The target was a bacterial acylphosphatase.

Target sequence: MTTPEQNITENNAGALCAFHALVSGRVQGVGFRWTCCDQARHLELRGWVRNLPDGDVEVIAEGGGEKLEALLQWLRRGPPGSWVESVRHEEISYSGKYQTFKIR

Starting minibinder sequence: VKKKKERKERYLYYKEILKSYLKQLLSILKSSKGNGPVTNSLITRLNFLDDDDDEQDEDALDDKDFYAYIQYVMQQEIFDFIRILQ

A model of the two together, with the target as the first chain:
Amino acid sequence: MTTPEQNITENNAGALCAFHALVSGRVQGVGFRWTCCDQARHLELRGWVRNLPDGDVEVIAEGGGEKLEALLQWLRRGPPGSWVESVRHEEISYSGKYQTFKIR
Amino acid sequence: VKKKKERKERYLYYKEILKSYLKQLLSILKSSKGNGPVTNSLITRLNFLDDDDDEQDEDALDDKDFYAYIQYVMQQEIFDFIRILQ
């Protein structure tokens, strides 16, 4: 029986995750979408970010779980000039349908 | 319609200025330091700026939003430059 560490790469093939998030606060008109997309691309994540009519920012992100957690932590801070009051998120099924990360 | 067209024209103008700046910075850093994390980050950002043509509604383009992003990028470049000096 090989050690668990020798099998890590094979078992990690299914480690792709996704989340849906809603970001509330002073988060529109402050570069949030642009900066979020910049962050997500640096993290090699795929998906999109958009402004909602109610003033929230909505995010779909897919990729490695470690990188997704990093993006989620960044969402709680936001770019300079923003004020994030809350981030509500839920895990969703990885779809594999996004080619990159875009502003929508 | 005229206001929407003017807003898109300003956005494209500022976007091209930012891209030109980042390309010049990338060229300088490649010549002096070669490839590394800072140059890879610049390449990632330039690729992002080239790929963002899928806006559904030009009224969603906000000059203030993009201008705030420019300020963010400039702050990041200063921070990265300081890290190189260390």
């Amino acid at each position: 029986m090989t050690t668990p560490e020798q099998n890590i790469t094979e078992n990690n093939a299914g480690a792709l995750c996704a989340f849906h998030a809603l970001v509330s606060g002073r988060v529109q008109g402050v570069g949030f979408r642009w900066t979020c997309c910049d962050q997500a691309r640096h993290l090699e994540l795929r998906g999109w970010v958009r402004n909602l009519p109610d003033g929230d920012v909505e995010v779909i992100a897919e990729g490695g779980g470690e990188k997704l957690e990093a993006l989620l932590q960044w969402l709680r801070r936001g770019p300079p000039g923003s004020w994030v009051e809350s981030v509500r998120h839920e895990e969703i099924s990885y779809s594999g349908k996004y080619q990159t990360f875009k502003i929508r | 319609v005229k206001k929407k067209k003017e807003r898109k024209e300003r956005y494209l103008y500022y976007k091209e200025i930012l891209k030109s700046y980042l390309k010049q910075l990338l060229s300088i850093l490649k010549s002096s330091k070669g490839n590394g994390p800072v140059t890879n980050s610049l390449i990632t950002r330039l690729n992002f700026l080239d790929d963002d043509d899928d806006e559904q509604d030009e009224d969603a383009l906000d000059d203030k939003d993009f201008y705030a992003y420019i300020q963010y990028v400039m702050q990041q470049e200063i921070f990265d430059f300081i890290r190189i000096l260390q």

Nothing here was measured, and every structure and outcome is a computed prediction.

## Design 1: Y69E, Q75H

With Y69E and Q75H in helix 3, the binder scored far below the starting design. Its Tyr69 had packed against target Trp34, Thr35 and Asp38 and hydrogen-bonded to Asp38, while Gln75 only grazed target Pro80. The variant could not be placed reliably. Replacing an aromatic ring with a negative charge beside an aspartate was a likely cause.

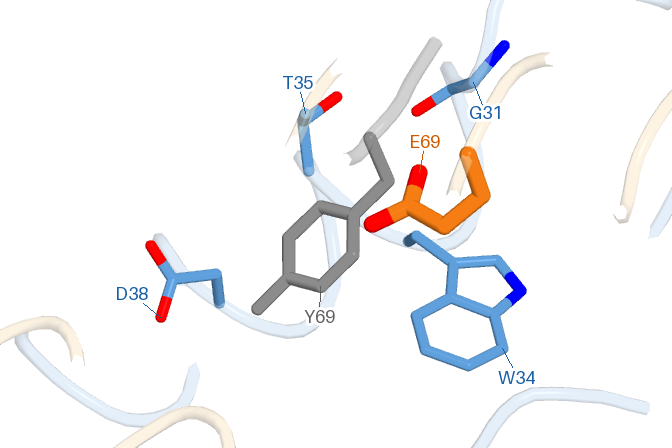
Y69E beside target Gly31, Trp34, Thr35 and Asp38, with the old side chain gray, the new one orange and target residues blue. Only one of the repeated predictions is pictured each time, with dashes for its possible hydrogen bonds; the description keeps to bonds found in a majority of the models.

## Design 2: T44Y, N47A

The helix 2 mutations T44Y and N47A were predicted to be very damaging to the starting design. Thr44 had rested against target Arg41 and His42, whereas the bulkier tyrosine kept His42, left Arg41 and hydrogen-bonded to target Glu44. Position 47 remained marginal. Contacts also appeared in the binder's loop, so the size of the drop had no clear explanation.

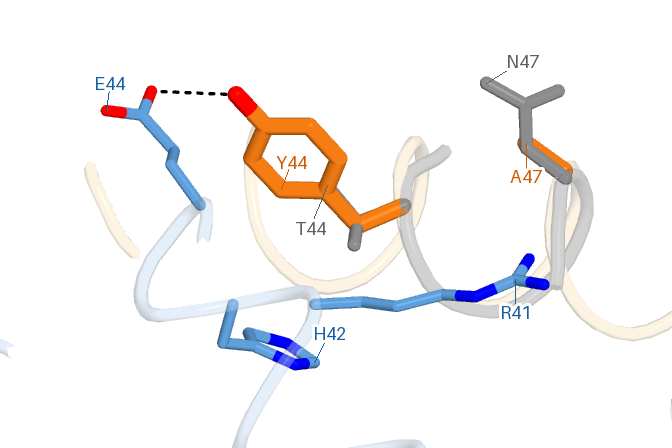
T44Y and N47A near target Arg41, His42 and Glu44.

## Design 3: R45K, A60K, Y72N

Combining R45K, A60K and Y72N gave a binder that underperformed the start in silico. In helix 2, Lys45 kept the salt bridge to target Asp38 but lost His42. Loop residue 60 exchanged a backbone hydrogen bond to target Arg33 for packing against Trp34 and Ile103. In helix 3, Asn72 met target Pro80, giving up the tyrosine's contact with Thr35 and hydrogen bond to Gln39. Any of these losses could have contributed.

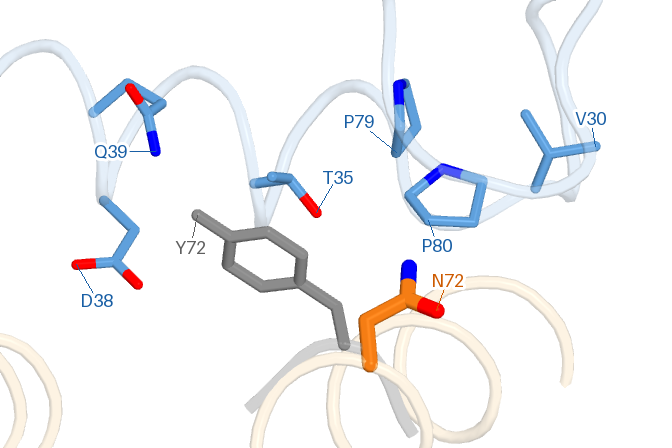
Y72N with target Val30, Thr35, Asp38, Gln39, Pro79 and Pro80.

## Design 4: L49V, Y69W

L49V and Y69W together scored far below the start. Trp69 still lay against target Trp34 and Thr35 but no longer engaged Asp38, suggesting that tyrosine's hydroxyl mattered as well as its ring. However, shortening Leu49 in helix 2 also removed a faint contact with target Trp34, so the blame could not be assigned to one mutation.

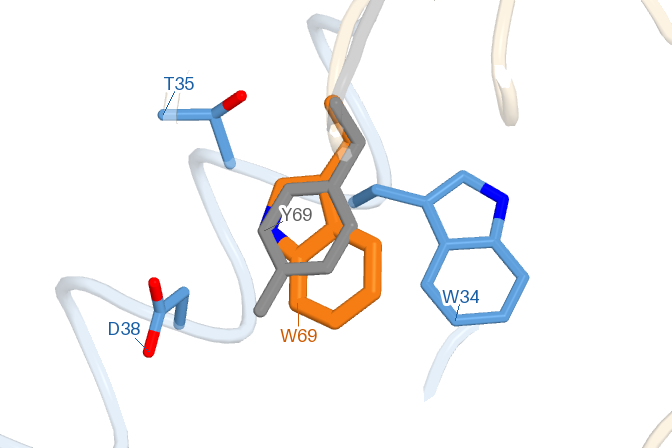
Y69W beside target Trp34, Thr35 and Asp38.

## Design 5: S41R, D52V, A60V

The binder carrying S41R, D52V and A60V outperformed the start in silico. In helix 2, its Arg41 packed against target His42, replacing the serine's hydrogen bonds. In the loop, Val52 reached target Trp34 where aspartate had made no lasting contact, and Val60 met target Ile103 while losing the backbone bond to Arg33. Binder Asp65 also settled against Trp34, although Thr44 left His42.

Covering more nonpolar surface plausibly outweighed the lost hydrogen bonds. All three mutations were carried forward in the best design so far.

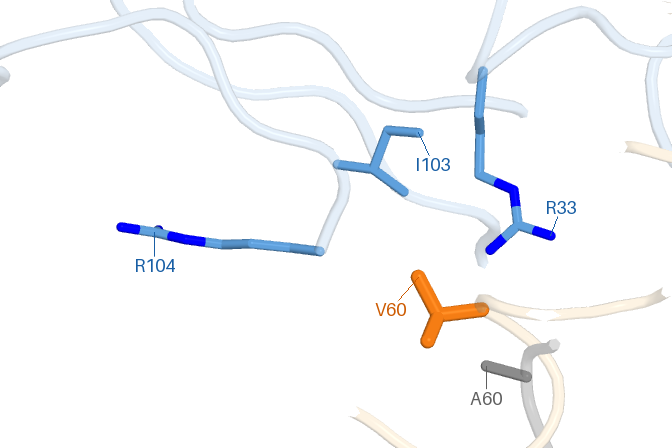
A60V near target Arg33, Ile103 and Arg104.

## Design 6: F48K, D65Y, Y69H

Adding F48K, D65Y and Y69H to design 5 was predicted to be severely damaging. Phe48 in helix 2 had spanned target Trp34, Cys37, Asp38, Arg41 and Ile103. Asp65 in helix 3 had formed a salt bridge with target Arg33 and hydrogen bonds to the backbone of Val30 and Gly31, a role well suited to a small carboxylate. With both replaced along with Tyr69, no dependable binding arrangement emerged.

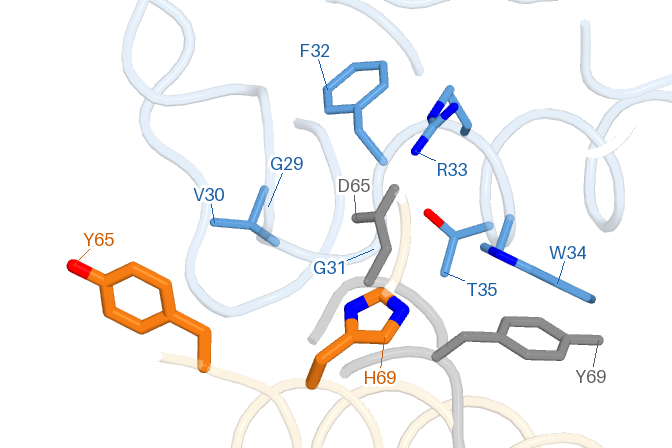
D65Y and Y69H, laid onto the earlier design's pose, beside target Gly29 through Thr35.

## Design 7: Y11L, R41S, F48E

A variant with Y11L, R41S and F48E scored far below design 5. Tyr11 in helix 1 had touched target Trp34, and binder Arg41 had touched target His42, but the new binder's position was uncertain. Glutamate at 48 seemed a poor match, since it removed a broad nonpolar face and brought negative charge toward target Asp38.

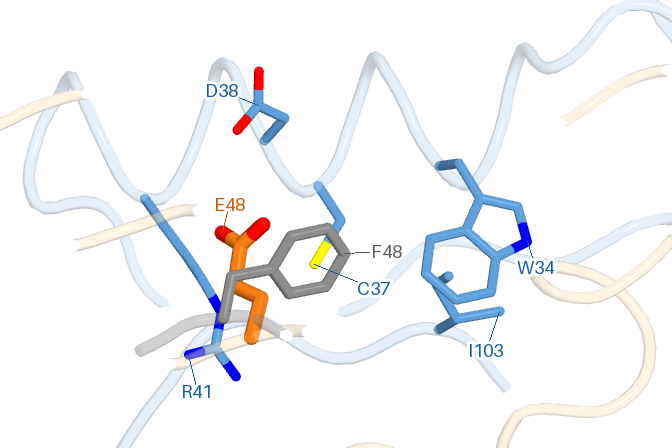
F48E, laid onto the earlier design's pose, with target Trp34, Cys37, Asp38, Arg41 and Ile103.

## Design 8: E16K, V73I

E16K and V73I jointly scored above design 5. Position 16 in helix 1 made no persistent target contact before or after, and Ile73 in helix 3 only brushed target Asp38. In the loop, however, Val60 gained a backbone hydrogen bond to target Arg33 and Leu61 met target Trp34, while Phe48 in helix 2 lost Asp38. The benefit may therefore have been indirect, arising from how the loop sat. Both mutations were kept, making this the best design so far.

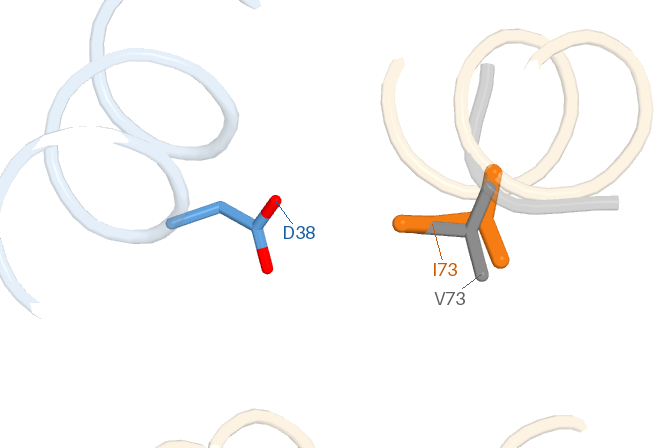
V73I beside target Asp38.

## Design 9: R45V, A68H, Y69I

With R45V, A68H and Y69I, the binder greatly underperformed design 8 in silico, and its placement was unreliable. Arg45 and Tyr69 had both offered polar partners to target Asp38, which valine and isoleucine could not do. Histidine may also have crowded the spot where the small Ala68 had met target Val30.

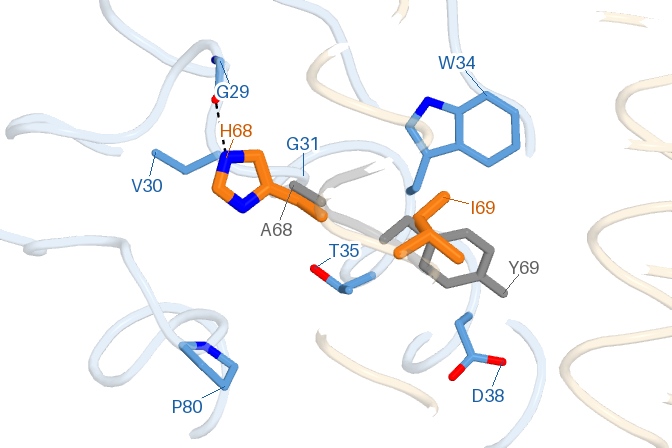
Y69I and A68H near target residues including Val30, Trp34, Thr35 and Asp38.

## Design 10: Y11F, S32K, R41L

The combination of Y11F, S32K and R41L scored below the best design so far. Phe11 and Leu41 preserved packing with target Trp34 and His42 respectively, and position 32 in helix 1 stayed off the interface. Binder Phe48 gained target Ile103, and Asp59 formed a salt bridge with target Arg33. These gains perhaps failed to offset losing the Val60 backbone bond to Arg33 and the Leu61 contact with Trp34.

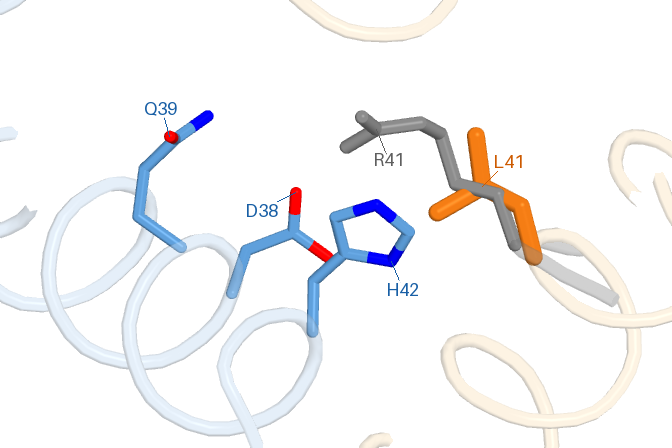
R41L with target Asp38, Gln39 and His42.

## Design 11: R41K, D51N, Y72L

Together, R41K, D51N and Y72L were predicted to be highly damaging to design 8. Binder Lys41 let go of target His42. Neutral Asn51 in helix 2 made a backbone hydrogen bond to target Arg41 in place of a salt bridge. Leu72 kept target Pro80 but lost Thr35 and, lacking a hydroxyl, the bond to Gln39. Weakening several sites at once probably outweighed the new contacts made by binder Phe48 and Asp65.

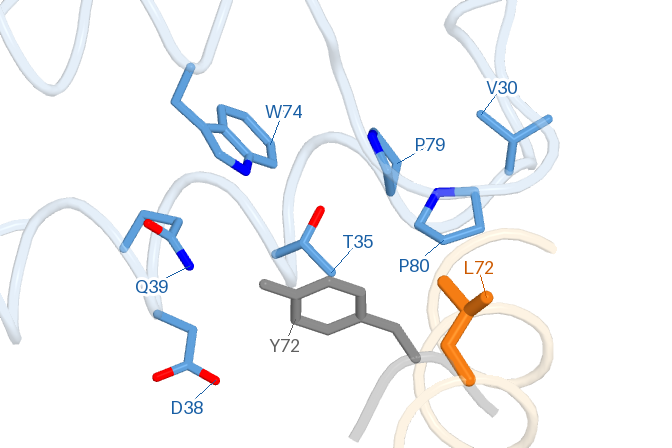
Y72L among target residues including Thr35, Gln39 and Pro80.

## Design 12: K4R, S32K

Introducing K4R and S32K left the binder scoring below design 8. Neither helix 1 position engaged the target consistently before or after, so the contacts did not explain the result.

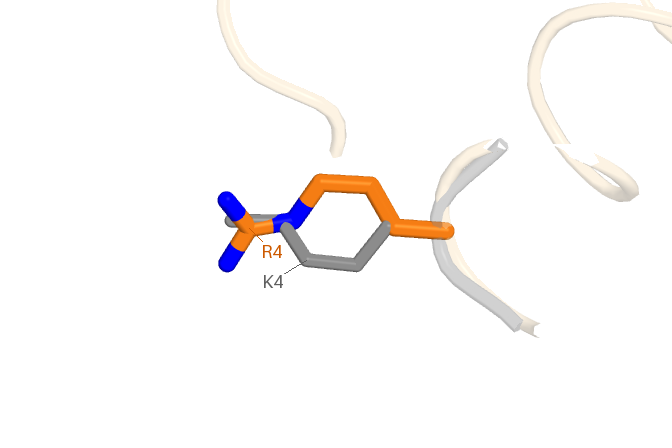
K4R, with no target residue close enough to be drawn.

## Design 13: Y11F, Q56M, I73V

The design with Y11F, Q56M and I73V underperformed the best design so far in silico. Phe11 stayed against target Trp34, loop residue Met56 skimmed target Ile103 but no longer Arg104, and Val73 lost the light touch on target Asp38. The loop again loosened its hold, a possible reason for the decline: Val60 lost target Arg33 and Arg104, and Leu61 lost Trp34.

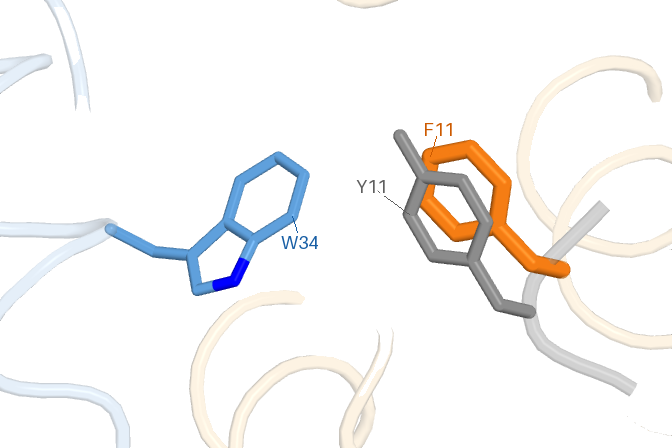
Y11F beside target Trp34.

## Design 14: Y11F, T39A

Pairing Y11F with T39A was predicted to be damaging relative to design 8. Position 39 in helix 2 had no stable target contact, and Phe11 retained target Trp34. Despite gains at binder Phe48 and Asp59, Val60 and Leu61 lost the same contacts as in design 13. This hinted that the Tyr11 hydroxyl helped position the loop.

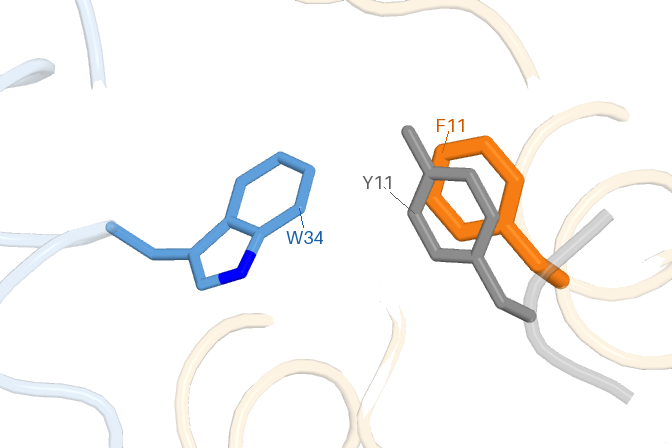
Y11F and the target's Trp34.

## Design 15: Y11F, K30E, R41L

Y11F, K30E and R41L scored below design 8 as a set. Phe11 and Leu41 held target Trp34 and His42, while position 30 in helix 1 remained outside the interface. Val60 moved its backbone bond from target Arg33 to Trp34 and lost Arg104, and Leu61 left Trp34. All four designs containing Y11F thus shared loop losses and a poorer outcome, although that mutation was never tested alone.

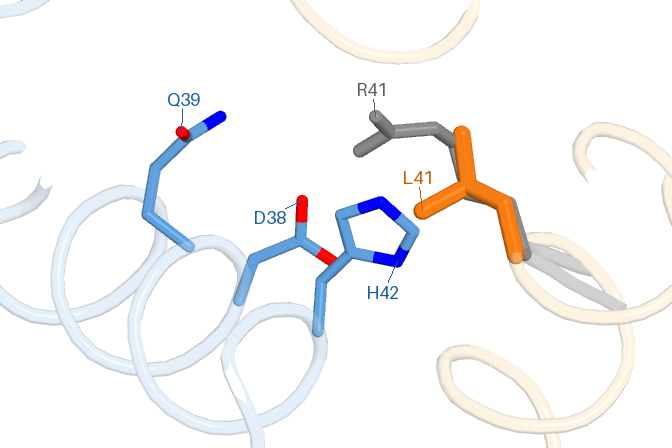
R41L near target Asp38, Gln39 and His42.

## Design 16: R41E, Y69G, Y72L

The binder bearing R41E, Y69G and Y72L underperformed design 8 by a wide margin in silico, and no trustworthy complex was obtained. It lacked the arginine that had met target His42 and both tyrosines that had covered target Thr35 and bonded to Asp38 and Gln39. Glycine, being very flexible, may also have destabilized helix 3.

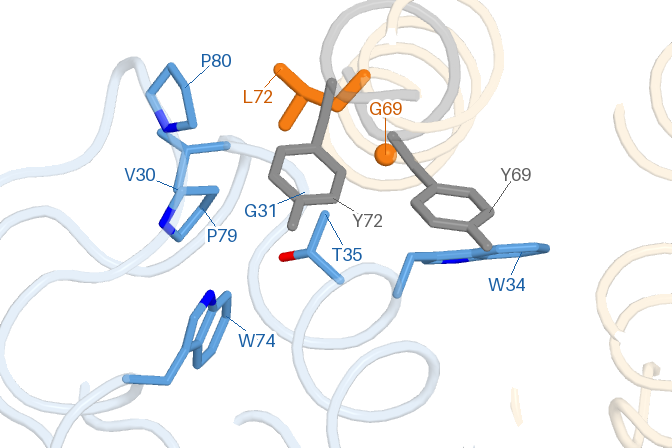
Y72L and Y69G near target residues including Trp34, Thr35 and Pro80.

## Design 17: V60Q, F66I, Y72G

With V60Q, F66I and Y72G, the design scored far below the best design so far. Gln60 added hydrogen bonds to target Arg33 and the backbone of target Asn51 but lost Ile103. Ile66 in helix 3 kept the phenylalanine's contact with target Trp34, while Gly72 abandoned target Thr35, Gln39 and Pro80. The new bonds apparently could not compensate for the missing tyrosine and for further losses at binder Asp59 and Leu61.

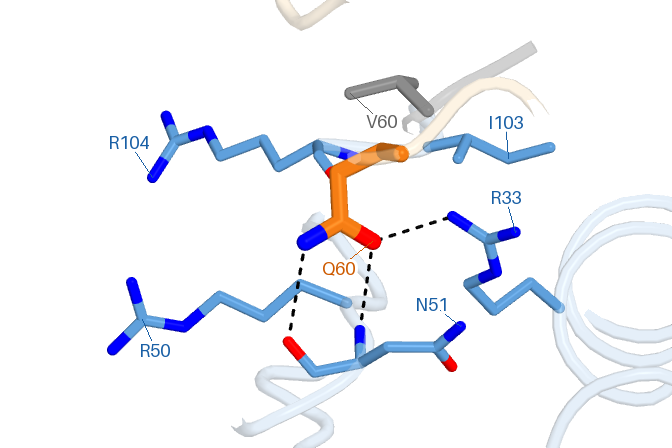
V60Q with target Arg33, Arg50, Asn51, Ile103 and Arg104.

## Design 18: Y13R, Q76D

Y13R and Q76D were predicted to be tolerated, scoring about level with design 8. Neither position 13 in helix 1 nor position 76 in helix 3 made lasting target contact in either form, consistent with the lack of change. The mutations were not carried forward.

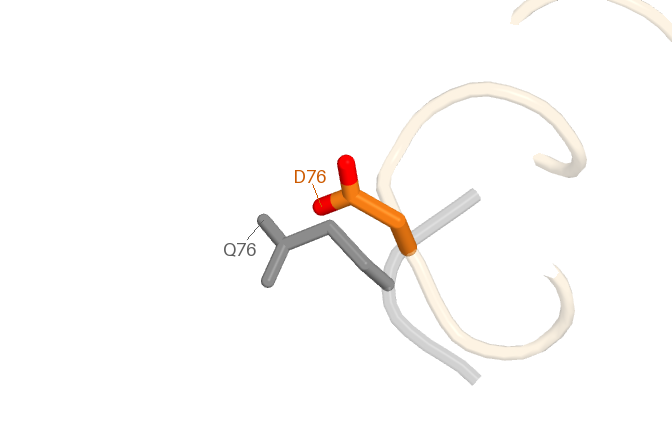
Q76D, with no target residue near enough to be shown.

## What the predictions favored

Design 8 was the best overall. It carried E16K, S41R, D52V, A60V and V73I, scored far above the start and had a confidently predicted interface.

Final sequence: VKKKKERKERYLYYKKILKSYLKQLLSILKSSKGNGPVTNRLITRLNFLDDVDDEQDEDVLDDKDFYAYIQYIMQQEIFDFIRILQ

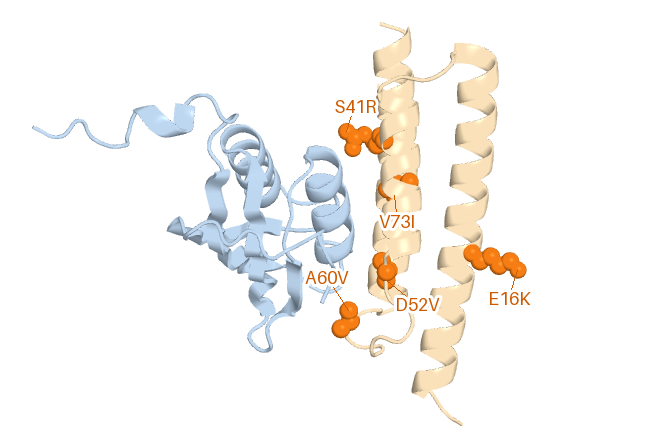
The final complex, with the target pale blue, the binder pale orange and side chains that differ from the start as orange spheres.

The predictions favored surrounding target Trp34 with aromatic and aliphatic side chains, supplied by binder Tyr11, Phe48, Val52, Leu61, Phe66 and Tyr69. Nearby, Val60 lay against target Ile103 and Arg104, and a small Ala68 fitted beside target Val30.

Around this nonpolar patch, they favored matched charges and hydrogen bonds. Target Asp38 took the binder's positive Arg45 and the Tyr69 hydroxyl, target Arg41 took Asp51, and target Arg33 and the neighboring backbone took Asp65. Binder Tyr72 combined packing against target Thr35 and Pro80 with a bond to Gln39, while binder Arg41 and Thr44 rested on target His42 and Arg41 respectively.

The predictions disfavored designs that put a charge at binder position 48, replaced Tyr69 or Tyr72 or, less severely, removed the Tyr11 hydroxyl. Because mutations always came in groups, these preferences remained inferences. The favored course was to preserve the aromatic residues and their polar partnerships while adding nonpolar contact through the loop.